Side-chain chemistry of a minibinder against a YtkA-like domain

An exposed β-strand poses a twofold chemical problem: its backbone needs hydrogen-bond partners in register, while the mixed hydrophobic and charged side chains around it need a complementary surface. Here that strand belongs to a YtkA-like domain-containing protein from Chloroflexota, and the binder is a 67-residue miniprotein. All structures and binding effects below come from computation, and none is measured in a laboratory.

Target sequence: MDLFLHNANLLPRDQVRIERVAATPYPDGRRVKVEVDVTPFQERPNLEIVIRDQAQTLVATASVITPMHFKMEFNLHLRGIEDSAGDYRVQVQLYYEDIQSPQDTREIMLHIPGGS

Starting binder: NEPPNYQVTVIDVEDDRVEIYIPAPGRQAAEAMRRALEYLRQRRFTGEKDVYYLNIEDGEFEYRRYQ

Predicted complex (target, then binder):
């Protein structure tokens, strides 16, 4: 049992994946909390987080270099919009060497409610 | 070059502004920021950026214009 925990808890880089992505808008209408869980890793990966609106315009970006935790949360800022109500796509990419060659990519939808 | 010792989180706030979060203790924060910026210069930043360093654990903020 204890031996299994030592070996099964941390995986080599080629087995590290994004395990969960969640996004929650803040009440201020300007920020989005993005939660990312990754496979417990032997080597620290990198993450790129982007949010796009329905027109595919990039409205938020975060880069996470060599994270120290497997479960993380980040506050992203929606840029260049006055009214944030609407639908968005949140994409997280996990990579080691090159962001243009990500090892895993996850995308979720985010709806920000408007006022009535 | 070597990756940073601490996690480095770069949040784009405006088209010409980023915030950089490094969970380094206050007396290590300047060196951690220098190492992070050196690493990012080679991999992410081209041109001039306004960089805000936010050490949330110590509540300190620092602004630098970076090239």
């Amino acid at each position: 049992m204890d031996l299994f925990l030592h070996n099964a808890n941390l995986l080599p880089r080629d087995q590290v994946r994004i395990e969960r992505v969640a996004a929650t808008p803040y009440p201020d209408g300007r920020r989005v909390k993005v939660e990312v869980d990754v496979t417990p890793f032997q080597e620290r990966p990198n993450l790129e987080i982007v949010i796009r609106d329905q027109a595919q315009t990039l409205v938020a970006t975060a880069s996470v270099i060599t994270p120290m935790h497997f479960k993380m949360e980040f506050n992203l800022h929606l840029r260049g919009i006055e009214d944030s109500a609407g639908d968005y796509r949140v994409q997280v990419q996990l990579y080691y060497e090159d962001i243009q060659s990500p090892q895993d990519t996850r995308e979720i939808m985010l709806h920000i409610p408007g006022g009535s | 070059n070597e990756p940073p010792n601490y996690q480095v989180t770069v949040i784009d706030v405006e088209d010409d502004r980023v915030e950089i979060y490094i969970p380094a203790p206050g007396r290590q924060a300047a060196e951690a920021m220098r190492r992070a910026l050196e690493y990012l210069r080679q991999r992410r930043f081209t041109g001039e950026k306004d960089v805000y360093y936010l050490n949330i654990e110590d509540g300190e903020f620092e602004y630098r214009r970076y090239q």

Target residues are always labelled as such, and all others belong to the binder. In the starting model, Val8, Val10 and Asp12 of the first strand pair through their backbones with target Ile65, Ser63 and Thr61, respectively. The preceding loop lies along target Arg44 and Met68, and the helix reaches target Ile65. Each variant is made from and compared with the current lead, initially this starting design.

Variant 1 combines p.Tyr6Phe and p.Asp12Ile. Loop residue Tyr6 rests on target Met68, while Asp12 pairs with target Thr61 and lies against target Arg79. The combination is predicted to be severely damaging, and the starting design stays. No reliable bound arrangement emerges. Losing a carboxylate beside an arginine is a plausible cause, though the missing tyrosine hydroxyl may also matter.

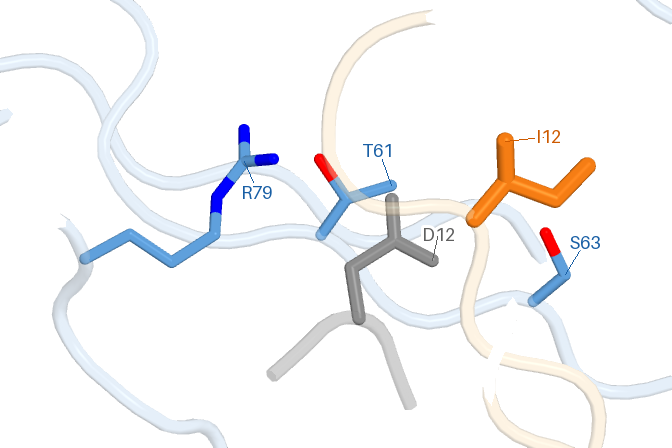
The p.Asp12Ile mutation overlaid on the earlier pose near target Thr61, Ser63 and Arg79, with the old side chain gray, the new one orange and target residues blue. Each close-up shows one of several predicted models, with close polar atoms joined by dashes; the description keeps to bonds found in a majority of the models.

Variant 2 carries p.Tyr39Val, p.Gln42Arg and p.Phe61Leu. In the helix, Tyr39 touches target Ile65, whereas neither nearby Gln42 nor fourth-strand Phe61 has a lasting target contact. The set is predicted to boost binding and becomes the current lead. Val39 fits against target Ser63 and Ile65, Arg42 forms a salt bridge with target Glu48 and leans on target Ile99, and Leu61 stays out of the interface. Elsewhere, Arg35 reaches target Ile65, Asn5 hydrogen-bonds to target Arg44, and Tyr6 trades its contact with target Met68 for a backbone hydrogen bond to target Thr66. The new charge pair and a smaller residue at 39 may seat the helix better, but their contributions cannot be separated.

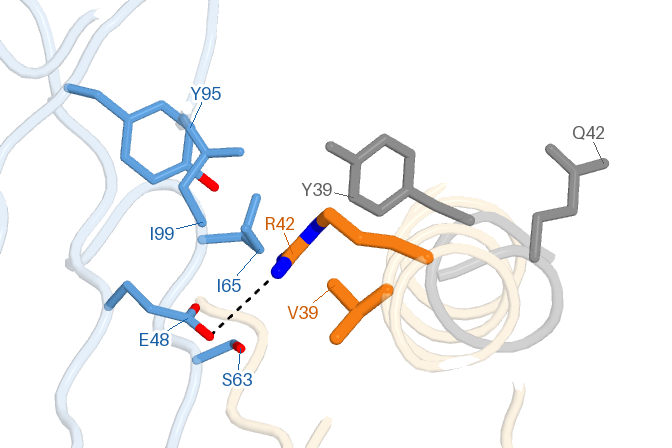
The p.Tyr39Val and p.Gln42Arg mutations near target Glu48, Ser63, Ile65 and Ile99, with the old binder overlaid on the new pose.

Variant 3 introduces p.Pro4Tyr, p.Val8Trp and p.Glu14Gln. The backbone of loop residue Pro4 bonds to target Arg44, Val8 both pairs with and rests on target Ile65, and first-strand Glu14 only grazes target Arg30 and Arg79. The calculation strongly disfavors this variant and finds no convincing complex. An indole may be too large for the valine's place in the paired strand, although the other mutations could contribute.

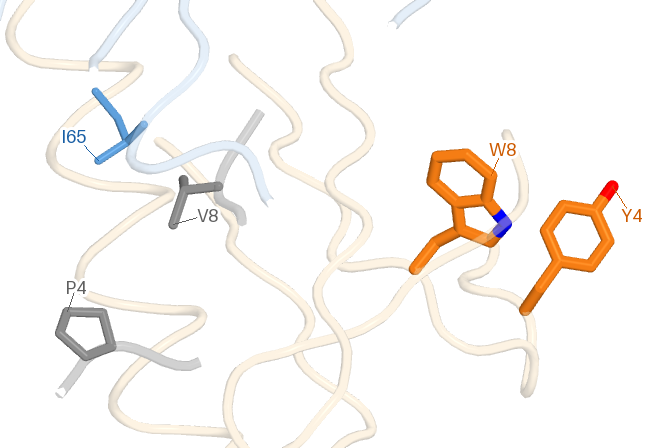
The p.Val8Trp and p.Pro4Tyr mutations overlaid on the earlier pose beside target Ile65.

Variant 4 tests p.Asn5Ile, p.Arg35Glu and p.Arg42His. Asn5 hydrogen-bonds to target Arg44, Arg35 covers target Ile65 from the helix, and Arg42 engages target Glu48 and Ile99. Together the mutations are expected to hurt badly. The binder's placement becomes uncertain, perhaps because isoleucine has no polar side-chain group and a short, mostly neutral histidine is a poor salt-bridge partner.

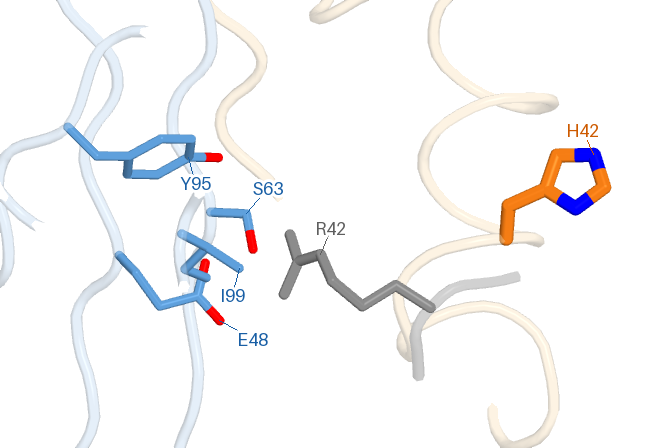
The p.Arg42His mutation overlaid on the earlier pose among target Glu48, Ser63, Tyr95 and Ile99.

Variant 5 places p.Val8Trp and p.Asp12Trp in the first strand. Val8 sits on target Ile65, and in the current lead Asp12 pairs with target Thr61 and forms a salt bridge with target Arg79. The change is predicted to diminish binding sharply, with no dependable model of the complex. Two bulky rings probably crowd the strand pairing, and a complementary charge is removed as well.

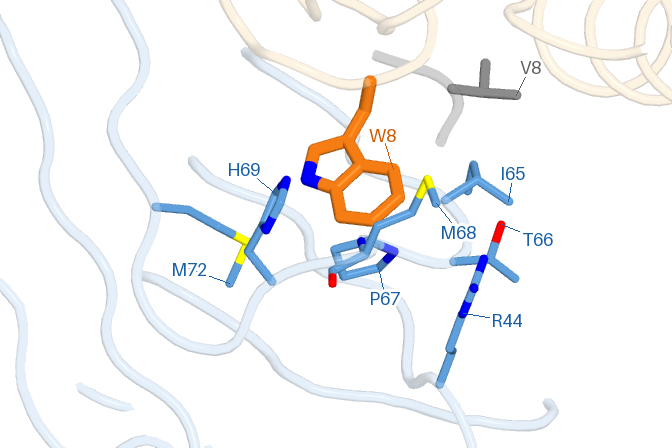
The p.Val8Trp mutation overlaid on the earlier pose near target Arg44, Ile65, Pro67 and Met68.

Variant 6 pairs p.Glu19Asp with p.Arg43His. Second-strand Glu19 just brushes target His77, while helix residue Arg43 lies on target Thr61 and hydrogen-bonds to target Ser63. This pair is predicted to be highly advantageous, and both mutations join the current lead. His43 hydrogen-bonds to target Glu48 as well as target Ser63, Asp19 has no persistent partner on the target, and Pro23 now meets target Met68. The compact imidazole seems to suit this polar patch better than a long arginine, though an indirect effect of Asp19 remains possible.

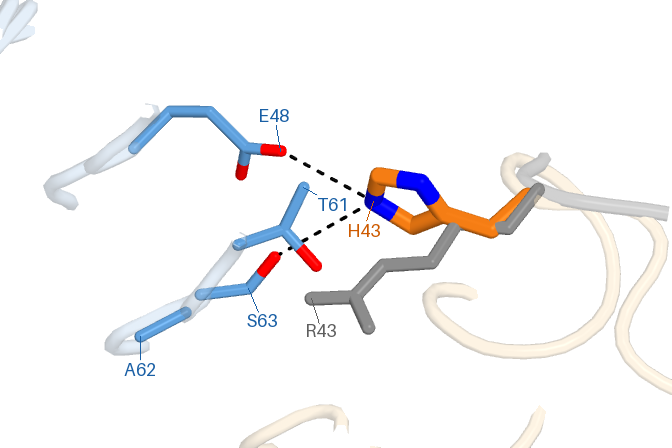
The p.Arg43His mutation with target Glu48, Thr61, Ala62 and Ser63.

Variant 7 contains p.Pro4His and p.Val13Asp. Pro4 now rests against target Thr66, and first-strand Val13 against target His77. The result is heavily disfavored by the calculation, which cannot place the binder with confidence. Aspartate is a poor strand former and is costly to shield from water, while giving up proline may loosen the loop.

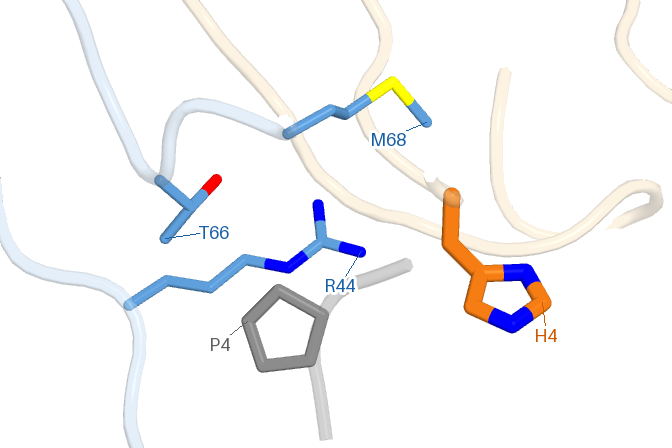
The p.Pro4His mutation overlaid on the earlier pose near target Arg44, Thr66 and Met68.

Variant 8 makes p.Pro4Tyr and p.Val8Ile, at residues that touch target Thr66 and Ile65, respectively. These mutations are predicted to diminish binding greatly. Ile8 keeps the valine's contacts, Tyr4 makes a backbone hydrogen bond to target Arg44, and His43 gains packing against target Glu48. However, Arg42 loses target Glu48 and Ile99, and Val39 loses target Ser63. Extra bulk at one end of the interface may shift the helix enough to break contacts at the other.

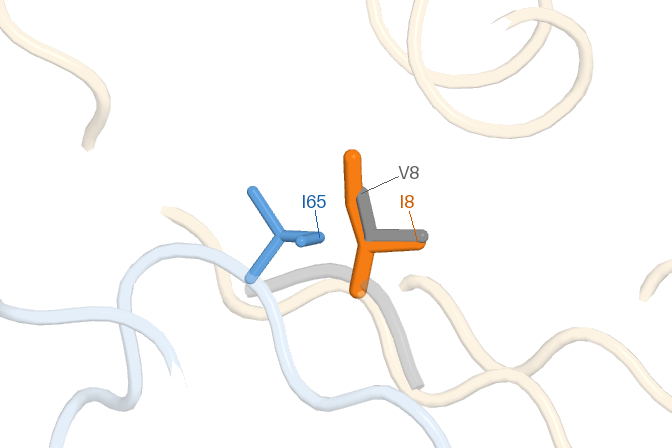
The p.Val8Ile mutation beside target Ile65.

Variant 9 brings together p.Glu14Gln, p.Arg35His and p.His43Asp. Glu14 skims target Arg79, Arg35 lies over target Ile65, and His43 bonds to target Glu48 and Ser63. The trio is predicted to be very damaging and yields no well-defined complex. Repulsion between Asp43 and target Glu48 is a reasonable suspect, along with the shorter reach of His35.

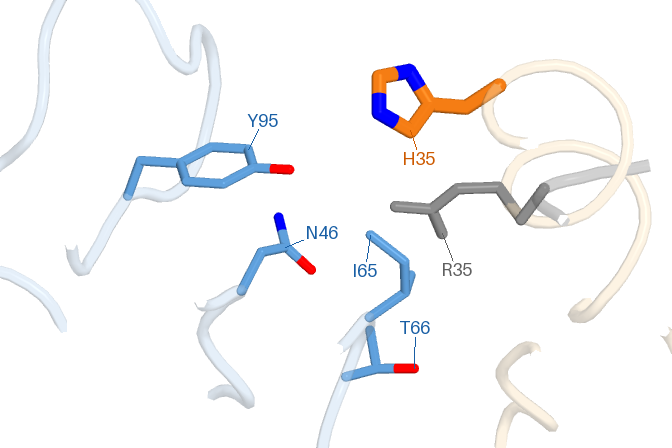
The p.Arg35His mutation overlaid on the earlier pose near target Asn46, Ile65, Thr66 and Tyr95.

Variant 10 consists of p.Gln7Arg, p.Asp12Val and p.Asp15Asn. Loop residue Gln7 nestles among target Val64, Pro67 and Met68 and hydrogen-bonds to that methionine's backbone. Asp12 and Asp15, just past the strand, both form salt bridges with target Arg79. These changes are expected to hurt severely, and no trustworthy bound structure results. Neutralizing both acids likely leaves target Arg79 without a countercharge, and arginine may fit poorly in the glutamine's niche.

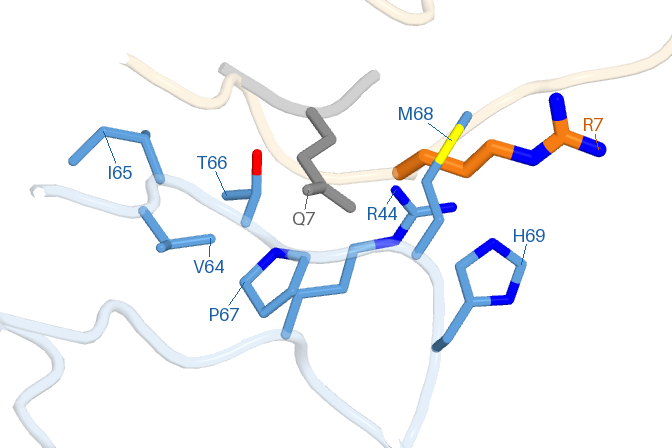
The p.Gln7Arg mutation overlaid on the earlier pose near target Arg44, Val64, Pro67 and Met68.

Variant 11 applies p.Gln7Lys and p.Val10Ile. Gln7 holds the backbone of target Met68, and Val10 pairs with target Ser63. The calculation disfavors the pair by a wide margin and leaves the binding mode unresolved. Lysine would put a charge in a largely nonpolar niche without reproducing the amide's bonding, while the cost of the larger Ile10 is unknown.

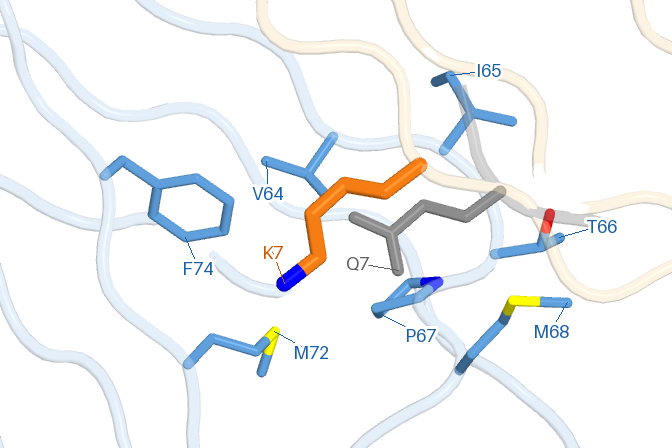
The p.Gln7Lys mutation overlaid on the earlier pose near target Val64, Pro67, Met68 and Phe74.

Variant 12 joins p.Thr9Ile to the reversion p.Leu61Phe. First-strand Thr9 touches target Phe74, and Leu61 has no regular contact with the target. The variant is predicted to be highly damaging, with no credible docked arrangement. The contacts do not explain this, since isoleucine would ordinarily suit an aromatic neighbor.

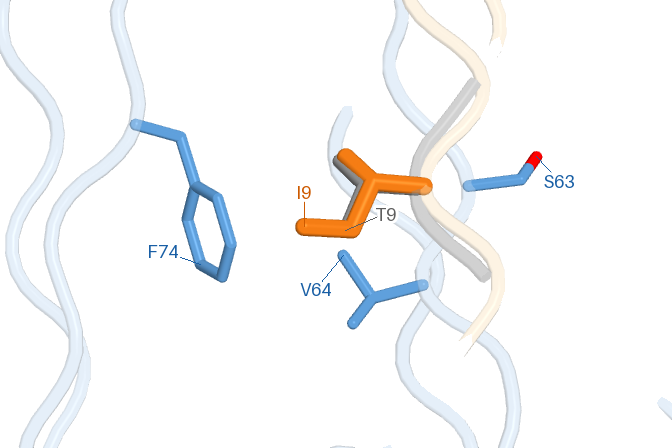
The p.Thr9Ile mutation with target Ser63, Val64 and Phe74.

Variant 13 carries p.Asn5Trp and p.Glu14Ile. Asn5 bonds to target Arg44, while Glu14 makes only glancing contact with target Arg79. The substitutions are predicted to diminish binding steeply, and the binder finds no settled position. Both put hydrophobic groups near arginines, where polar residues are probably better accommodated.

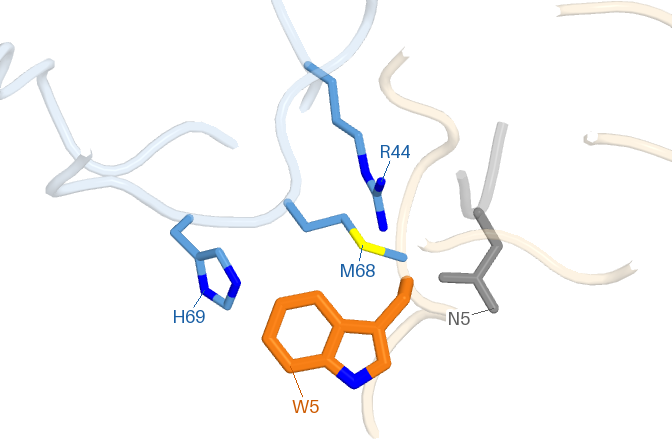
The p.Asn5Trp mutation overlaid on the earlier pose near target Arg44, Met68 and His69.

Variant 14 combines p.Gln7Ser, p.Val10Ala and p.Asp12Glu. Gln7 fills the niche by target Pro67, Val10 pairs with target Ser63, and Asp12 engages target Thr61 and Arg79. The set is expected to hurt a great deal, and the modelled complex is unreliable. Serine may fall short of the target loop, alanine favors strands less than valine, and glutamate keeps the charge but may carry it too far out.

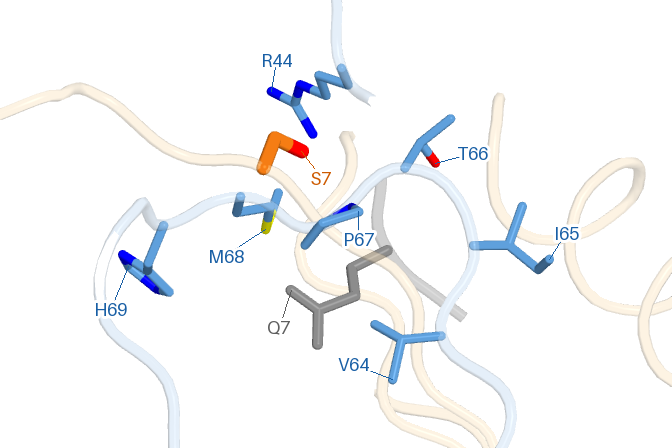
The p.Gln7Ser mutation overlaid on the earlier pose near target Val64, Pro67 and Met68.

Variant 15 introduces p.Asn5Lys, p.Gln7Arg and p.Asp12Glu, replacing residues that hydrogen-bond to target Arg44, Met68 and Thr61, respectively. It is strongly disfavored by the calculation, and no clear binding geometry appears. Added positive charge near target Arg44 could be repulsive, though the longer acid at 12 may share the blame.

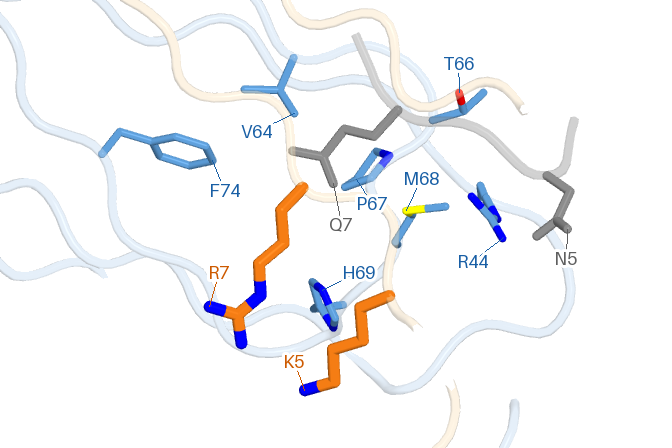
The p.Gln7Arg and p.Asn5Lys mutations overlaid on the earlier pose near target Arg44, Val64, Pro67 and Met68.

Variant 16 tests p.Asp12Lys, p.Glu14Asp and p.Arg42His. Asp12 forms a salt bridge with target Arg79, which Glu14 grazes, and Arg42 forms another with target Glu48. The combination is predicted to be severely damaging. Lys12 preserves the backbone pairing but brings a like charge close to target Arg79, which Asp14 now touches. His42 rests on target Ile99 and Gln100 with no salt bridge. Asn5 and Tyr6 also release target Arg44, and Pro23 leaves target Met68. Strand pairing apparently cannot make up for poorly matched charges.

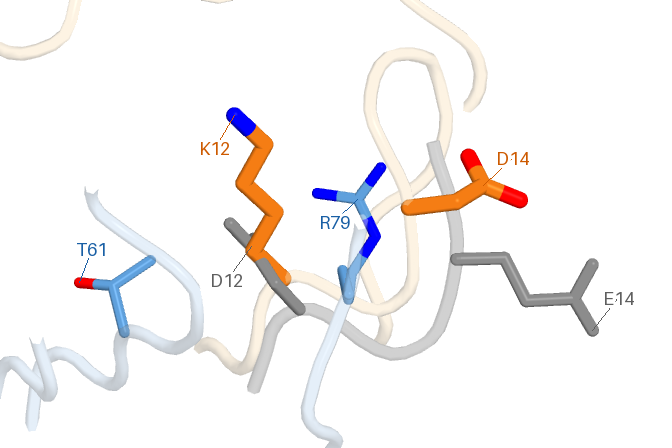
The p.Asp12Lys and p.Glu14Asp mutations with target Thr61 and Arg79.

Variant 17 alters two loops with p.Tyr6Trp and p.Ile56Asn. Tyr6 makes backbone hydrogen bonds to target Arg44 and Thr66, and Ile56 leans on target Met68. The pair is predicted to diminish binding drastically, leaving no interface firm enough to interpret. Asparagine would remove hydrophobic cover from the methionine, and tryptophan might distort the loop that presents those backbone groups.

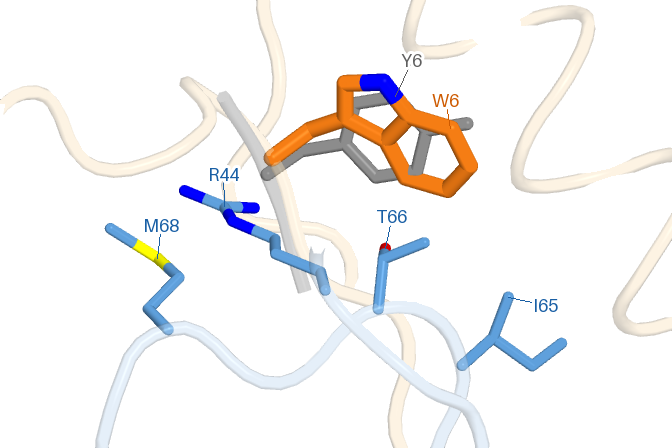
The p.Tyr6Trp mutation with target Arg44, Ile65, Thr66 and Met68.

Variant 18 couples p.Gln7Glu with the reversion p.His43Arg. Gln7 contacts target Val64, Pro67 and Met68, and His43 links target Glu48 and Ser63. The two are expected to hurt greatly. Glu7 keeps the hydrogen bond to the backbone of target Met68 but loses target Val64. Arg43 returns to target Thr61 and Ser63 without bonding to target Glu48, and Pro23 slips off target Met68. This mirrors variant 6 and supports a preference for histidine at 43, although partly burying a charge at 7 could also be costly.

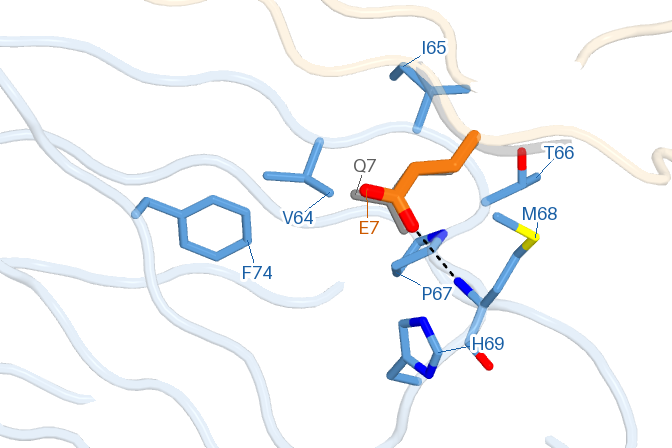
The p.Gln7Glu mutation with target Val64, Pro67, Met68 and Phe74.

The best design overall is variant 6, which the calculation strongly favors over the start. It carries p.Glu19Asp, p.Tyr39Val, p.Gln42Arg, p.Arg43His and p.Phe61Leu, and its interface is predicted with confidence.

Final binder: NEPPNYQVTVIDVEDDRVDIYIPAPGRQAAEAMRRALEVLRRHRFTGEKDVYYLNIEDGELEYRRYQ

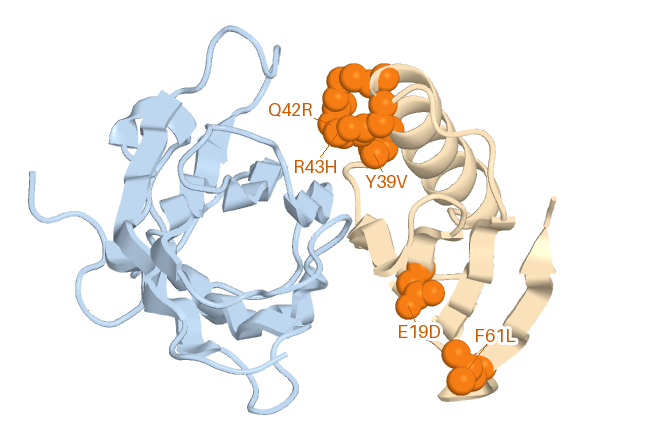
The whole final complex, with the target pale blue, the binder pale orange and side chains that differ from the start shown as orange spheres.

Against this target, the predictions favor a binder strand that pairs with target Ile65, Ser63 and Thr61 through positions 8, 10 and 12. Its side chains are modest in size: valines at 8, 10 and 13, threonine at 9 against target Phe74, and aspartates at 12 and 15 facing target Arg79. In the preceding loop they favor proline at 4 and neutral amides at 5 and 7, serving target Arg44 and the backbone of target Met68, whose side chain is covered by nonpolar Pro23 and Ile56. On the helix they favor Arg35 and a small hydrophobic Val39 over target Ile65, Arg42 paired with target Glu48, and His43 between target Glu48 and Ser63.

The disfavored variants add bulk at 4 or 8, remove or lengthen the acid at 12, put a charge at 7, or give up the partners of target Glu48. Because every variant changes several residues at once, these predicted preferences are firmer for the combinations than for any single position.